# Tuning an antibody Fv against YfaE

The target was YfaE, a class I ribonucleotide reductase maintenance protein from an unclassified Pseudoalteromonas. The modelled site was mostly loop and strand, mixing hydrophobic and polar side chains.

Target sequence: MINIITSSKQHHSVKSKGTILESLEQGSVIHKSQCRAGICGYCKCKLKSGSVAYVTEPLGFMSSGEILPCISIANGNIEIES

Starting Fv: VH: QVQLQQSRAELARPGASVKMSCKASGYGSIKHAIQWVKQRPGQALEWIGYIIILVGYSKNNQKFKDKATLTADKSSSTAYMQLSSLTSDDSAVYYCARQERLNYYWGQGTTLTVSS VL: DIVLTQSPAILSVTPGDSVSLSCRASQSISNHLHWYQQRSHESPRLLITYATRLISGIPSRFSGNGSGTDFTLNINSVETEDFGMYFCQQVYTHLWTFGGGTKLEIK

Folding the sequences together gives this model.
């Protein structure tokens, strides 16, 4: 499960299926995206709890504690801030 | 330091199956994709697919979806590739590879010979 | 699918010549192209990542340029150890594609 906290403090949960971005889309949670390849960094968000795996090296600019949903796979239950 | 140790050469008959391994070591290896690549003698490299050991998530090139099955064992940090219904076209060197930052690390290759 | 087309297929030169090897992508891949050298019976050796970044330990006579769809590997003053296969790789999507290769051989 991927648990999402929005900037307005709304809570959502979606099933983990494929990348985090794909999981959000399948669960009808709108999330920003652009390159979908880990290059531009536009999809970045904060990982509040849990861990992720990467399908390719994340090269887009990120601050500490951030992830790129377009190239990451949830490792079990996670929580993100969208 | 990332290292990828592949299993030894295989000799097989047409119609059989083989399973080869790629043991990954080094920081972060189980969290990132382990790629599989085929190269027939004198031919170009062909991407087969990848697997992420930590989560067991895999994706295959459609060309290889019925030929190659990717699995992993987290406890041994090992990725596996099983090739089924072998033909002479499957005779090749098979590499595993992994990206770290801006570099790519390649295993030494596993040679498969399929002979009648 | 992204297709990478390398040209020429075979390039015959004498040591000391300068050469350019071409790789063209069927659609834009930004700068997500890598160049490899492969000698007989060896694993591929990475030369250049992301079109232009020379790998540590690779001689400076190797350089790369290009972006989008057209990419070039340059070898300034070929040395005898440079003969072998060269191929490009795209990683723009997290699905890999390889070019068909260029054989650099002694004239």
């Amino acid at each position: 499960m991927i648990n999402i906290i929005t900037s307005s403090k709304q809570h959502h949960s979606v099933k983990s299926k494929g990348t985090i971005l794909e999981s959000l889309e399948q669960g009808s949670v709108i999330h920003k995206s652009q390159c979908r390849a880990g290059i531009c960094g536009y999809c970045k968000c904060k990982l509040k709890s849990g861990s992720v795996a990467y399908v390719t090296e994340p090269l887009g600019f990120m601050s500490s504690g951030e992830i790129l949903p377009c190239i990451s796979i949830a490792n079990g239950n996670i929580e993100i801030e969208s | 330091q990332v290292q990828l140790q592949q299993s030894r050469a295989e000799l097989a008959r047409p119609g059989a199956s083989v399973k080869m391994s790629c043991k990954a070591s080094g920081y972060g290896s189980i969290k990132h994709a382990i790629q599989w690549v085929k190269q027939r003698p004198g031919q170009a490299l062909e991407w087969i697919g990848y697997i992420i050991i930590l989560v067991g998530y895999s994706k295959n090139n459609q060309k290889f979806k019925d030929k190659a099955t990717l699995t992993a064992d987290k406890s041994s940090s090992t990725a596996y590739m099983q090739l089924s219904s072998l033909t002479s076209d499957d005779s090749a060197v098979y590499y595993c590879a992994r990206q770290e930052r801006l570099n790519y690390y390649w295993g030494q290759g596993t040679t498969l010979t399929v002979s009648s | 699918d992204i297709v990478l087309t390398q040209s020429p297929a075979i390039l015959s030169v004498t040591p000391g010549d300068s050469v350019s090897l071409s790789c063209r992508a069927s659609q834009s891949i930004s700068n997500h192209l890598h160049w490899y050298q492969q000698r007989s019976h060896e694993s591929p050796r990475l030369l250049i990542t992301y079109a232009t970044r020379l790998i540590s330990g690779i001689p400076s006579r190797f350089s790369g340029n290009g972006s989008g769809t057209d990419f070039t590997l340059n070898i300034n003053s070929v040395e005898t150890e440079d003969f072998g296969m060269y191929f490009c790789q795209q990683v723009y999507t997290h699905l890999w594609t390889f070019g068909g290769g260029t054989k650099l051989e002694i004239k």

Nothing was tested at the bench: all structures and binding changes were computed. Numbering runs sequentially along each chain; residues marked heavy or light are the antibody's, and all others are the target's.

At the start, heavy CDR-H2 lay against A53, V55, I73 and N75, CDR-H3 met T56, E57 and L59, and the light chain reached I39. Each mutant was built on and compared with the reference, the best design so far.

## 1. Heavy L54V, heavy V55N

This variant was predicted to bind worse. Heavy L54 had rested on N75, and heavy V55 on A53, I73 and N75. The mutant had no reliable pose, but a shorter side chain and a polar amide plausibly covered this partly hydrophobic patch less well.

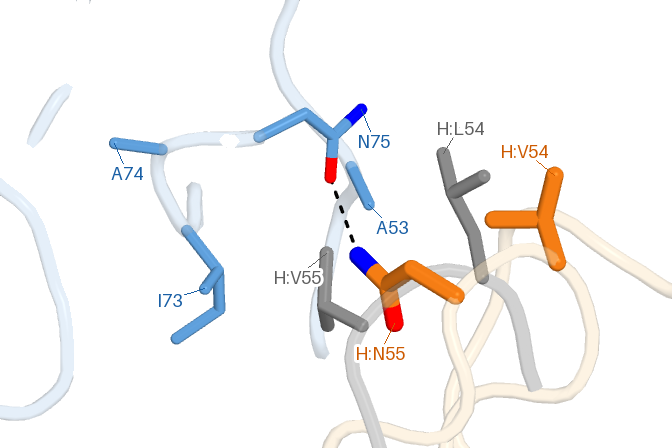
Heavy V55N and heavy L54V near A53, I73 and N75, with old side chains gray, new ones orange and target residues blue. In every panel, a dashed line is a polar contact in that particular model; a bond that most other predictions lack is treated as absent in the text.

## 2. Heavy Y50D, light Y92D

Predictions suggested this pair may make the Fv a far weaker binder. The tyrosines had covered V55 and I39, respectively, and no dependable pose remained. Putting carboxylates against hydrophobic side chains probably cost both packing and hydration.

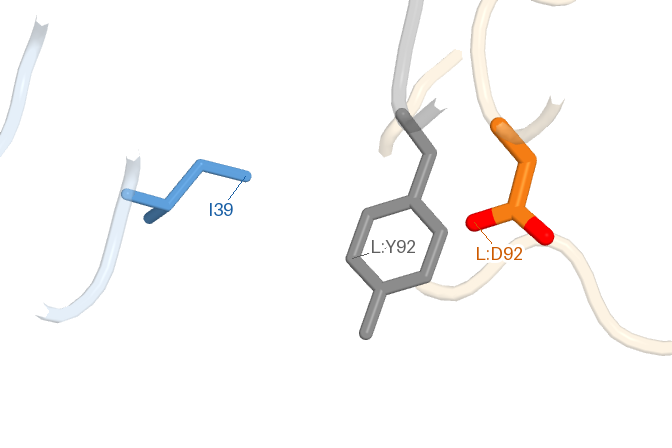
Light Y92D beside target I39.

## 3. Heavy S29P, heavy I52V, heavy I53P

These mutations left the predicted association about unchanged. Neither heavy position 29 nor 53 held a steady contact, before or after. Heavy I52 had packed against A53 and V55, which valine only grazed, suggesting that this packing was dispensable.

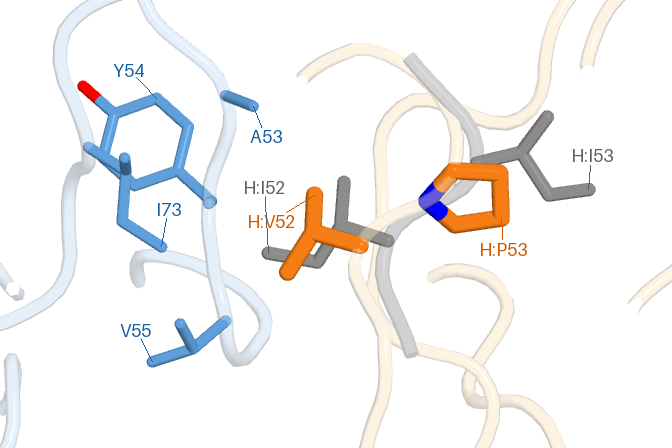
Heavy I52V and heavy I53P near A53, V55 and I73.

## 4. Heavy I30T, heavy H32P

This variant was predicted to bind better and became the reference. Heavy T30 brushed E57 and P58, where isoleucine had made no steady contact. Heavy P32 settled on T56, whereas histidine had only skimmed Y54 and E57. Heavy A33 gained a backbone hydrogen bond to V55 as heavy K31 lost its own to Y54. Proline may have stiffened the loop in a useful shape, though neither mutation was tested alone.

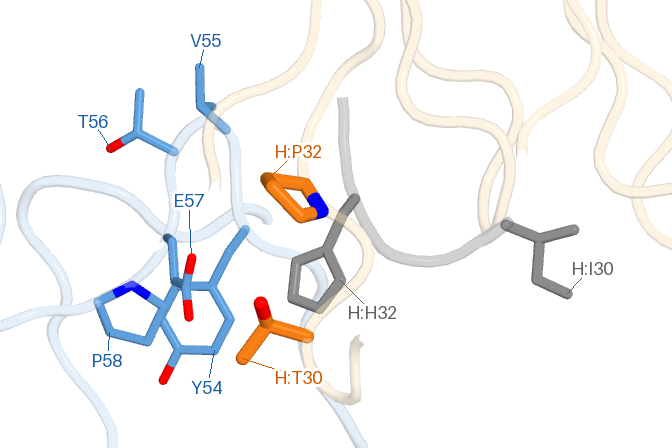
Heavy H32P and heavy I30T beside the target stretch from Y54 to P58.

## 5. Heavy Q99R, heavy E100R, light L95S

Modelling suggested this trio may make the Fv a stronger binder, and it was carried forward. Heavy E100 had sat at the edge of E57; arginine formed a salt bridge there, plausibly turning repulsion into attraction. Heavy R99 only grazed T56 and E57, giving up glutamine's hydrogen bond to the E57 backbone. Light position 95 stayed out of steady contact.

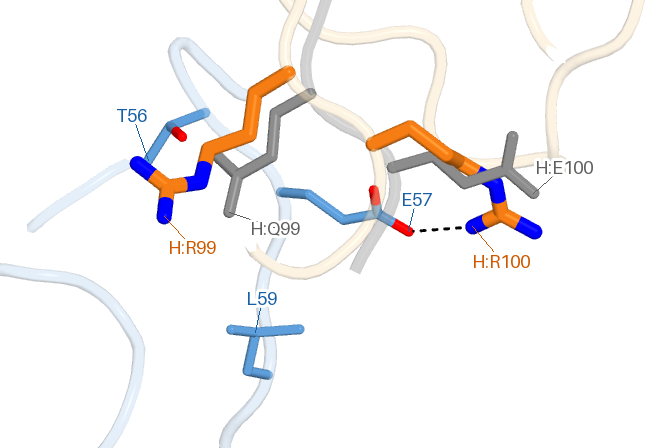
Heavy Q99R and heavy E100R near T56, E57 and L59.

## 6. Heavy P32A, heavy V55Q, heavy Y104F

These mutations greatly weakened the predicted association, and the pose shifted. Heavy A32 lost proline's packing on T56, heavy Q55 kept A53 but lost N75, and heavy F104 lost a faint touch on T56. Heavy T30 also came away from Y54, E57 and P58, consistent with a looser CDR-H1.

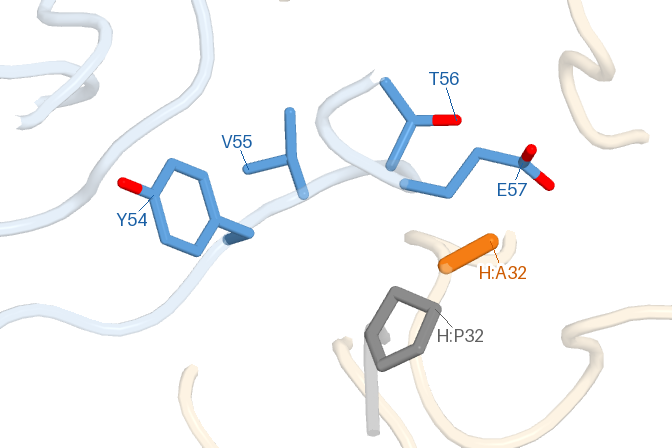
Heavy P32A beside Y54, V55, T56 and E57.

## 7. Heavy I52S, heavy Y57L, light Y92L

This variant was predicted to bind better and took over as the reference. Heavy S52 gave up most of isoleucine's contact with A53 and V55. Heavy L57 kept I73 and added N75, while light L92 packed against R36, where tyrosine no longer had a steady partner.

Elsewhere, heavy R99 gained hydrogen bonds to T56 and the A37 backbone, although heavy A33 lost its bond to V55. The smaller side chains may together have let the Fv seat better.

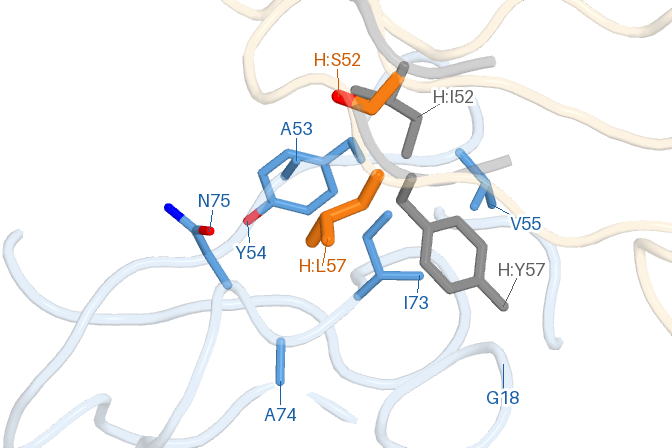
Heavy I52S and heavy Y57L near A53, V55, I73 and N75.

## 8. Heavy R99V, light L92G

By the predictions, this pair may leave the Fv far less able to bind. No trustworthy pose emerged. Valine could not supply heavy R99's hydrogen bonds to T56 and the backbones of A37 and E57, and glycine had no side chain to replace light L92 on R36.

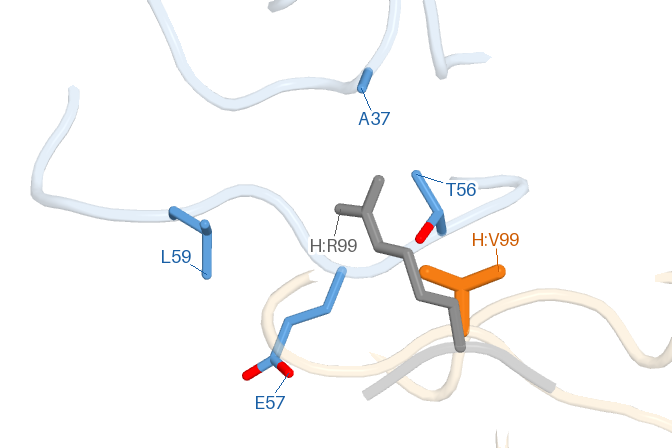
Heavy R99V near A37, T56 and E57.

## 9. Heavy K59G, heavy R100L

Relative to the reference, these mutations sharply weakened the computed association. Heavy K59 had only skimmed G18 and E22, and glycine lost even that. Heavy R100 by now just brushed E57, and leucine packed against it. Such faint original contacts hardly explained the drop; removing positive charge near the target's glutamates may have mattered.

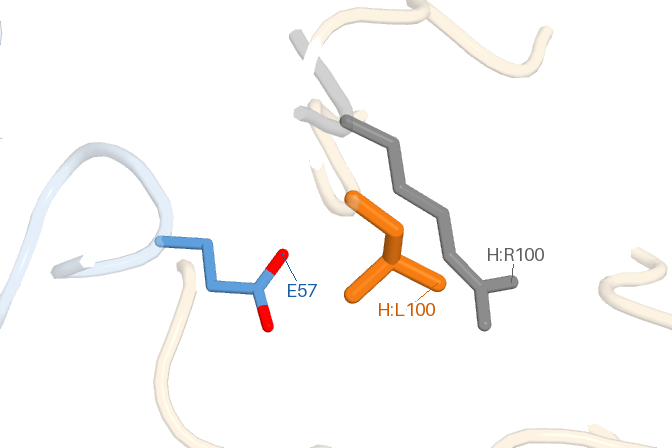
Heavy R100L beside target E57.

## 10. Heavy L57F, heavy R99K, light T93V

This variant was predicted to bind much worse. Heavy F57 kept I73 but traded N75 for G18, and light V93 grazed R36 instead of E22. Heavy K99 kept the charge but lost arginine's hydrogen bonds, suggesting that the guanidinium's reach and shape mattered. A new salt bridge from heavy K59 to E22 did not compensate.

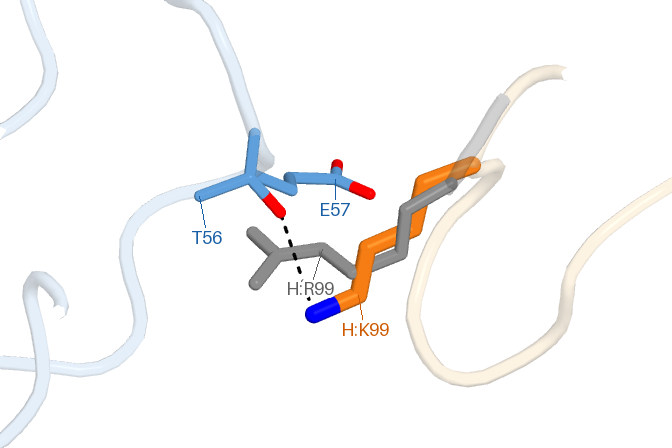
Heavy R99K near T56 and E57, with the old binder laid onto the new pose.

## 11. Heavy Y50F, heavy S52L, heavy L102M

The modelling indicated that this set may make the Fv a much poorer binder, with no credible pose. Heavy Y50 had rested on V55, heavy L102 on I39, and heavy S52 lightly on A53 and I73. Crowding by leucine was possible, but the similarly sized isoleucine had fitted there earlier, so the cause remained unclear.

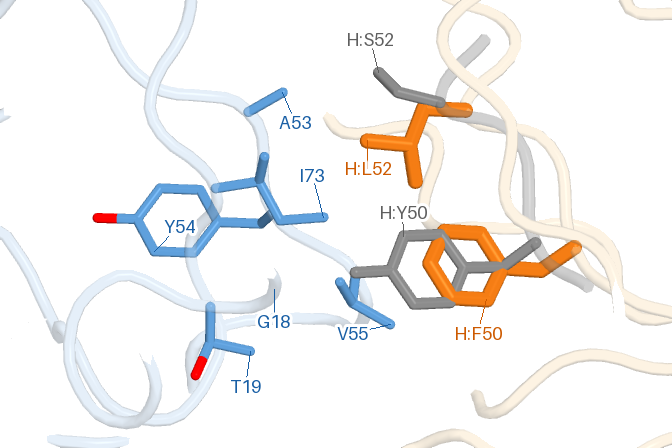
Heavy Y50F and heavy S52L near A53, V55 and I73.

## 12. Heavy Y50F, heavy S52R, heavy L57I

These mutations greatly weakened the predicted association, again leaving no reliable pose. Arginine brought bulk and charge toward hydrophobic A53 and I73, and isoleucine altered the shape that had covered I73 and N75. Heavy Y50F was shared with the previous mutant, making the lost hydroxyl another suspect.

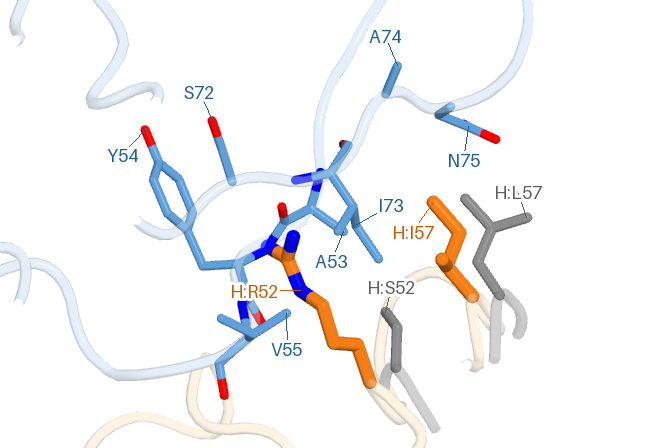
Heavy S52R and heavy L57I near A53, I73 and N75, with the variant laid onto the earlier design's pose.

## 13. Heavy R101G, light Y50G

This variant was predicted to bind far worse. Heavy G101 lost the backbone hydrogen bond to E57, and light G50 lost the ring's packing on A37 and I39. Heavy R99's hydrogen bonds vanished too, perhaps because a more flexible, less supported CDR-H3 no longer held it in place.

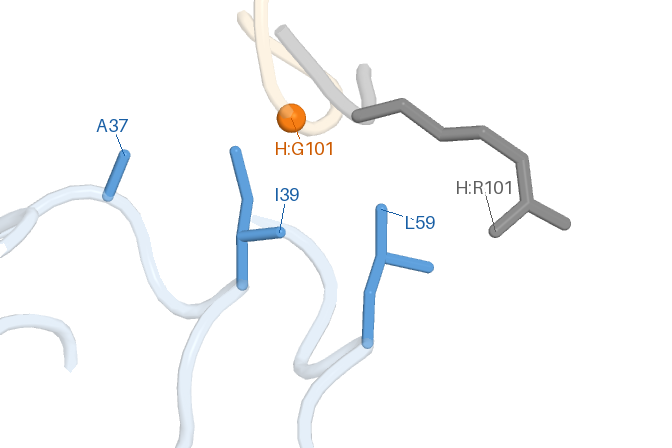
Heavy R101G near A37, I39 and L59, with the old binder laid onto the new pose.

## 14. Heavy K31R, light H94T

Predictions suggested this pair may greatly reduce the Fv's binding strength. Heavy R31 merely grazed Y54, where lysine had no steady contact. Light H94 had packed against T19 and V55 and hydrogen-bonded to the C70 backbone; threonine bonded to E22 instead. Light L92 also left R36, so the new polar contacts apparently did not repay the lost fit.

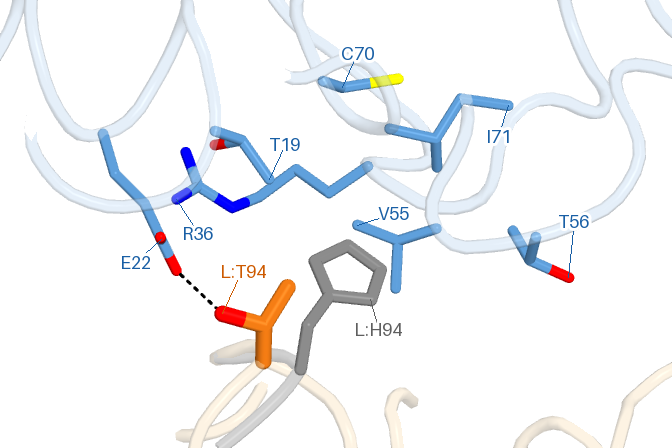
Light H94T among T19, E22, V55 and C70.

## 15. Heavy A33K, heavy R99H, light H32Y

This set sharply weakened the modelled association, and no convincing pose was found. Lysine probably crowded the spot where heavy A33 met V55 and bonded to the Y54 backbone. Histidine lacked heavy R99's reach. Tyrosine may have disrupted light H32's packing on R36 and A37 and its hydrogen bond to the C35 backbone.

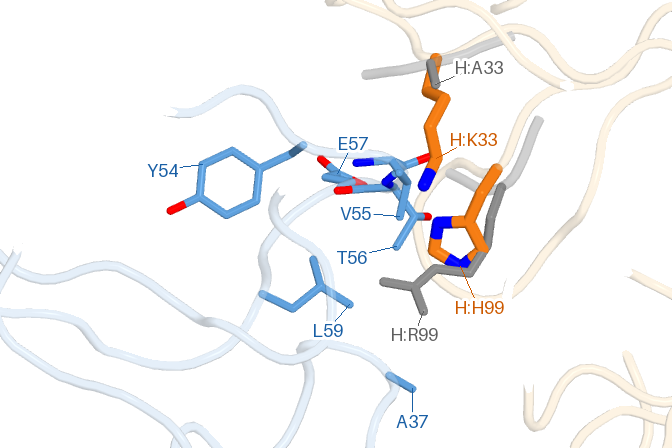
Heavy R99H and heavy A33K near A37, Y54, V55, T56 and E57, with the variant laid onto the earlier design's pose.

## 16. Heavy L54I, heavy L57Y, light L92E

This variant was predicted to bind about as well, so the reference stayed. Heavy I54 packed against A53, where leucine had only brushed V52. Heavy Y57 kept I73 and swapped N75 for G18, while light E92 lost R36 despite its opposite charge. Gains and losses seemingly balanced.

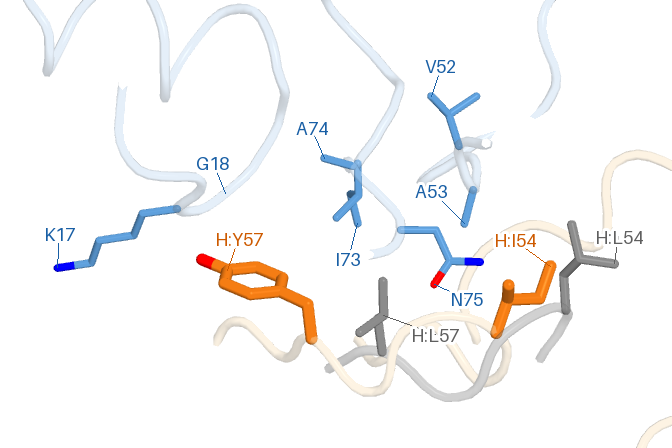
Heavy L57Y and heavy L54I near G18, A53, I73 and N75.

## What the predictions favored

The best design was mutant 7, predicted to bind far better than the start, with a confidently modelled interface. It carried heavy I30T, H32P, I52S, Y57L, Q99R and E100R, plus light Y92L and L95S.

Final Fv: VH: QVQLQQSRAELARPGASVKMSCKASGYGSTKPAIQWVKQRPGQALEWIGYISILVGLSKNNQKFKDKATLTADKSSSTAYMQLSSLTSDDSAVYYCARRRRLNYYWGQGTTLTVSS VL: DIVLTQSPAILSVTPGDSVSLSCRASQSISNHLHWYQQRSHESPRLLITYATRLISGIPSRFSGNGSGTDFTLNINSVETEDFGMYFCQQVLTHSWTFGGGTKLEIK

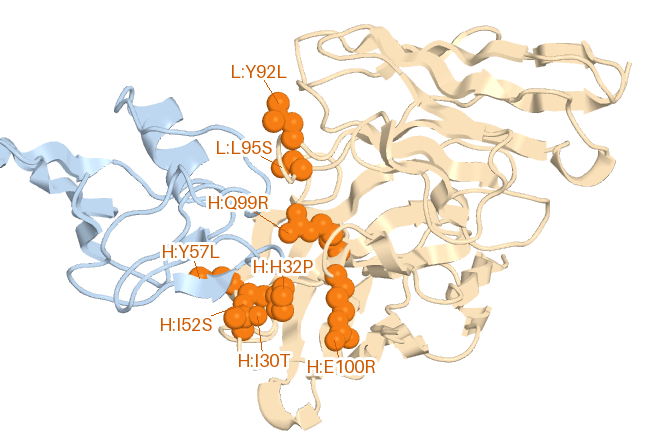
The final complex, with the target pale blue, the binder pale orange and side chains that differ from the start as orange spheres.

Mutations always came in groups, so single-position preferences remain inferences. Around T56 and E57, the predictions favored proline at heavy 32 and arginines in CDR-H3, with heavy R99 reaching across to the A37 backbone. The hydrophobic surface of A53, V55 and I73 suited small heavy A33 and S52, aromatic heavy Y50, aliphatic heavy V55, and leucine or tyrosine at heavy 57. The C35 to I39 loop was held by light H32, light Y50 and heavy L102, while light H94 bridged T19, V55 and C70. Light 92 seemed more forgiving.

The predictions argued against amides or charges on the hydrophobic patch, glycine in place of contacting residues, loss of positive charge near E57, and even conservative-looking replacements of heavy Y50 or heavy R99.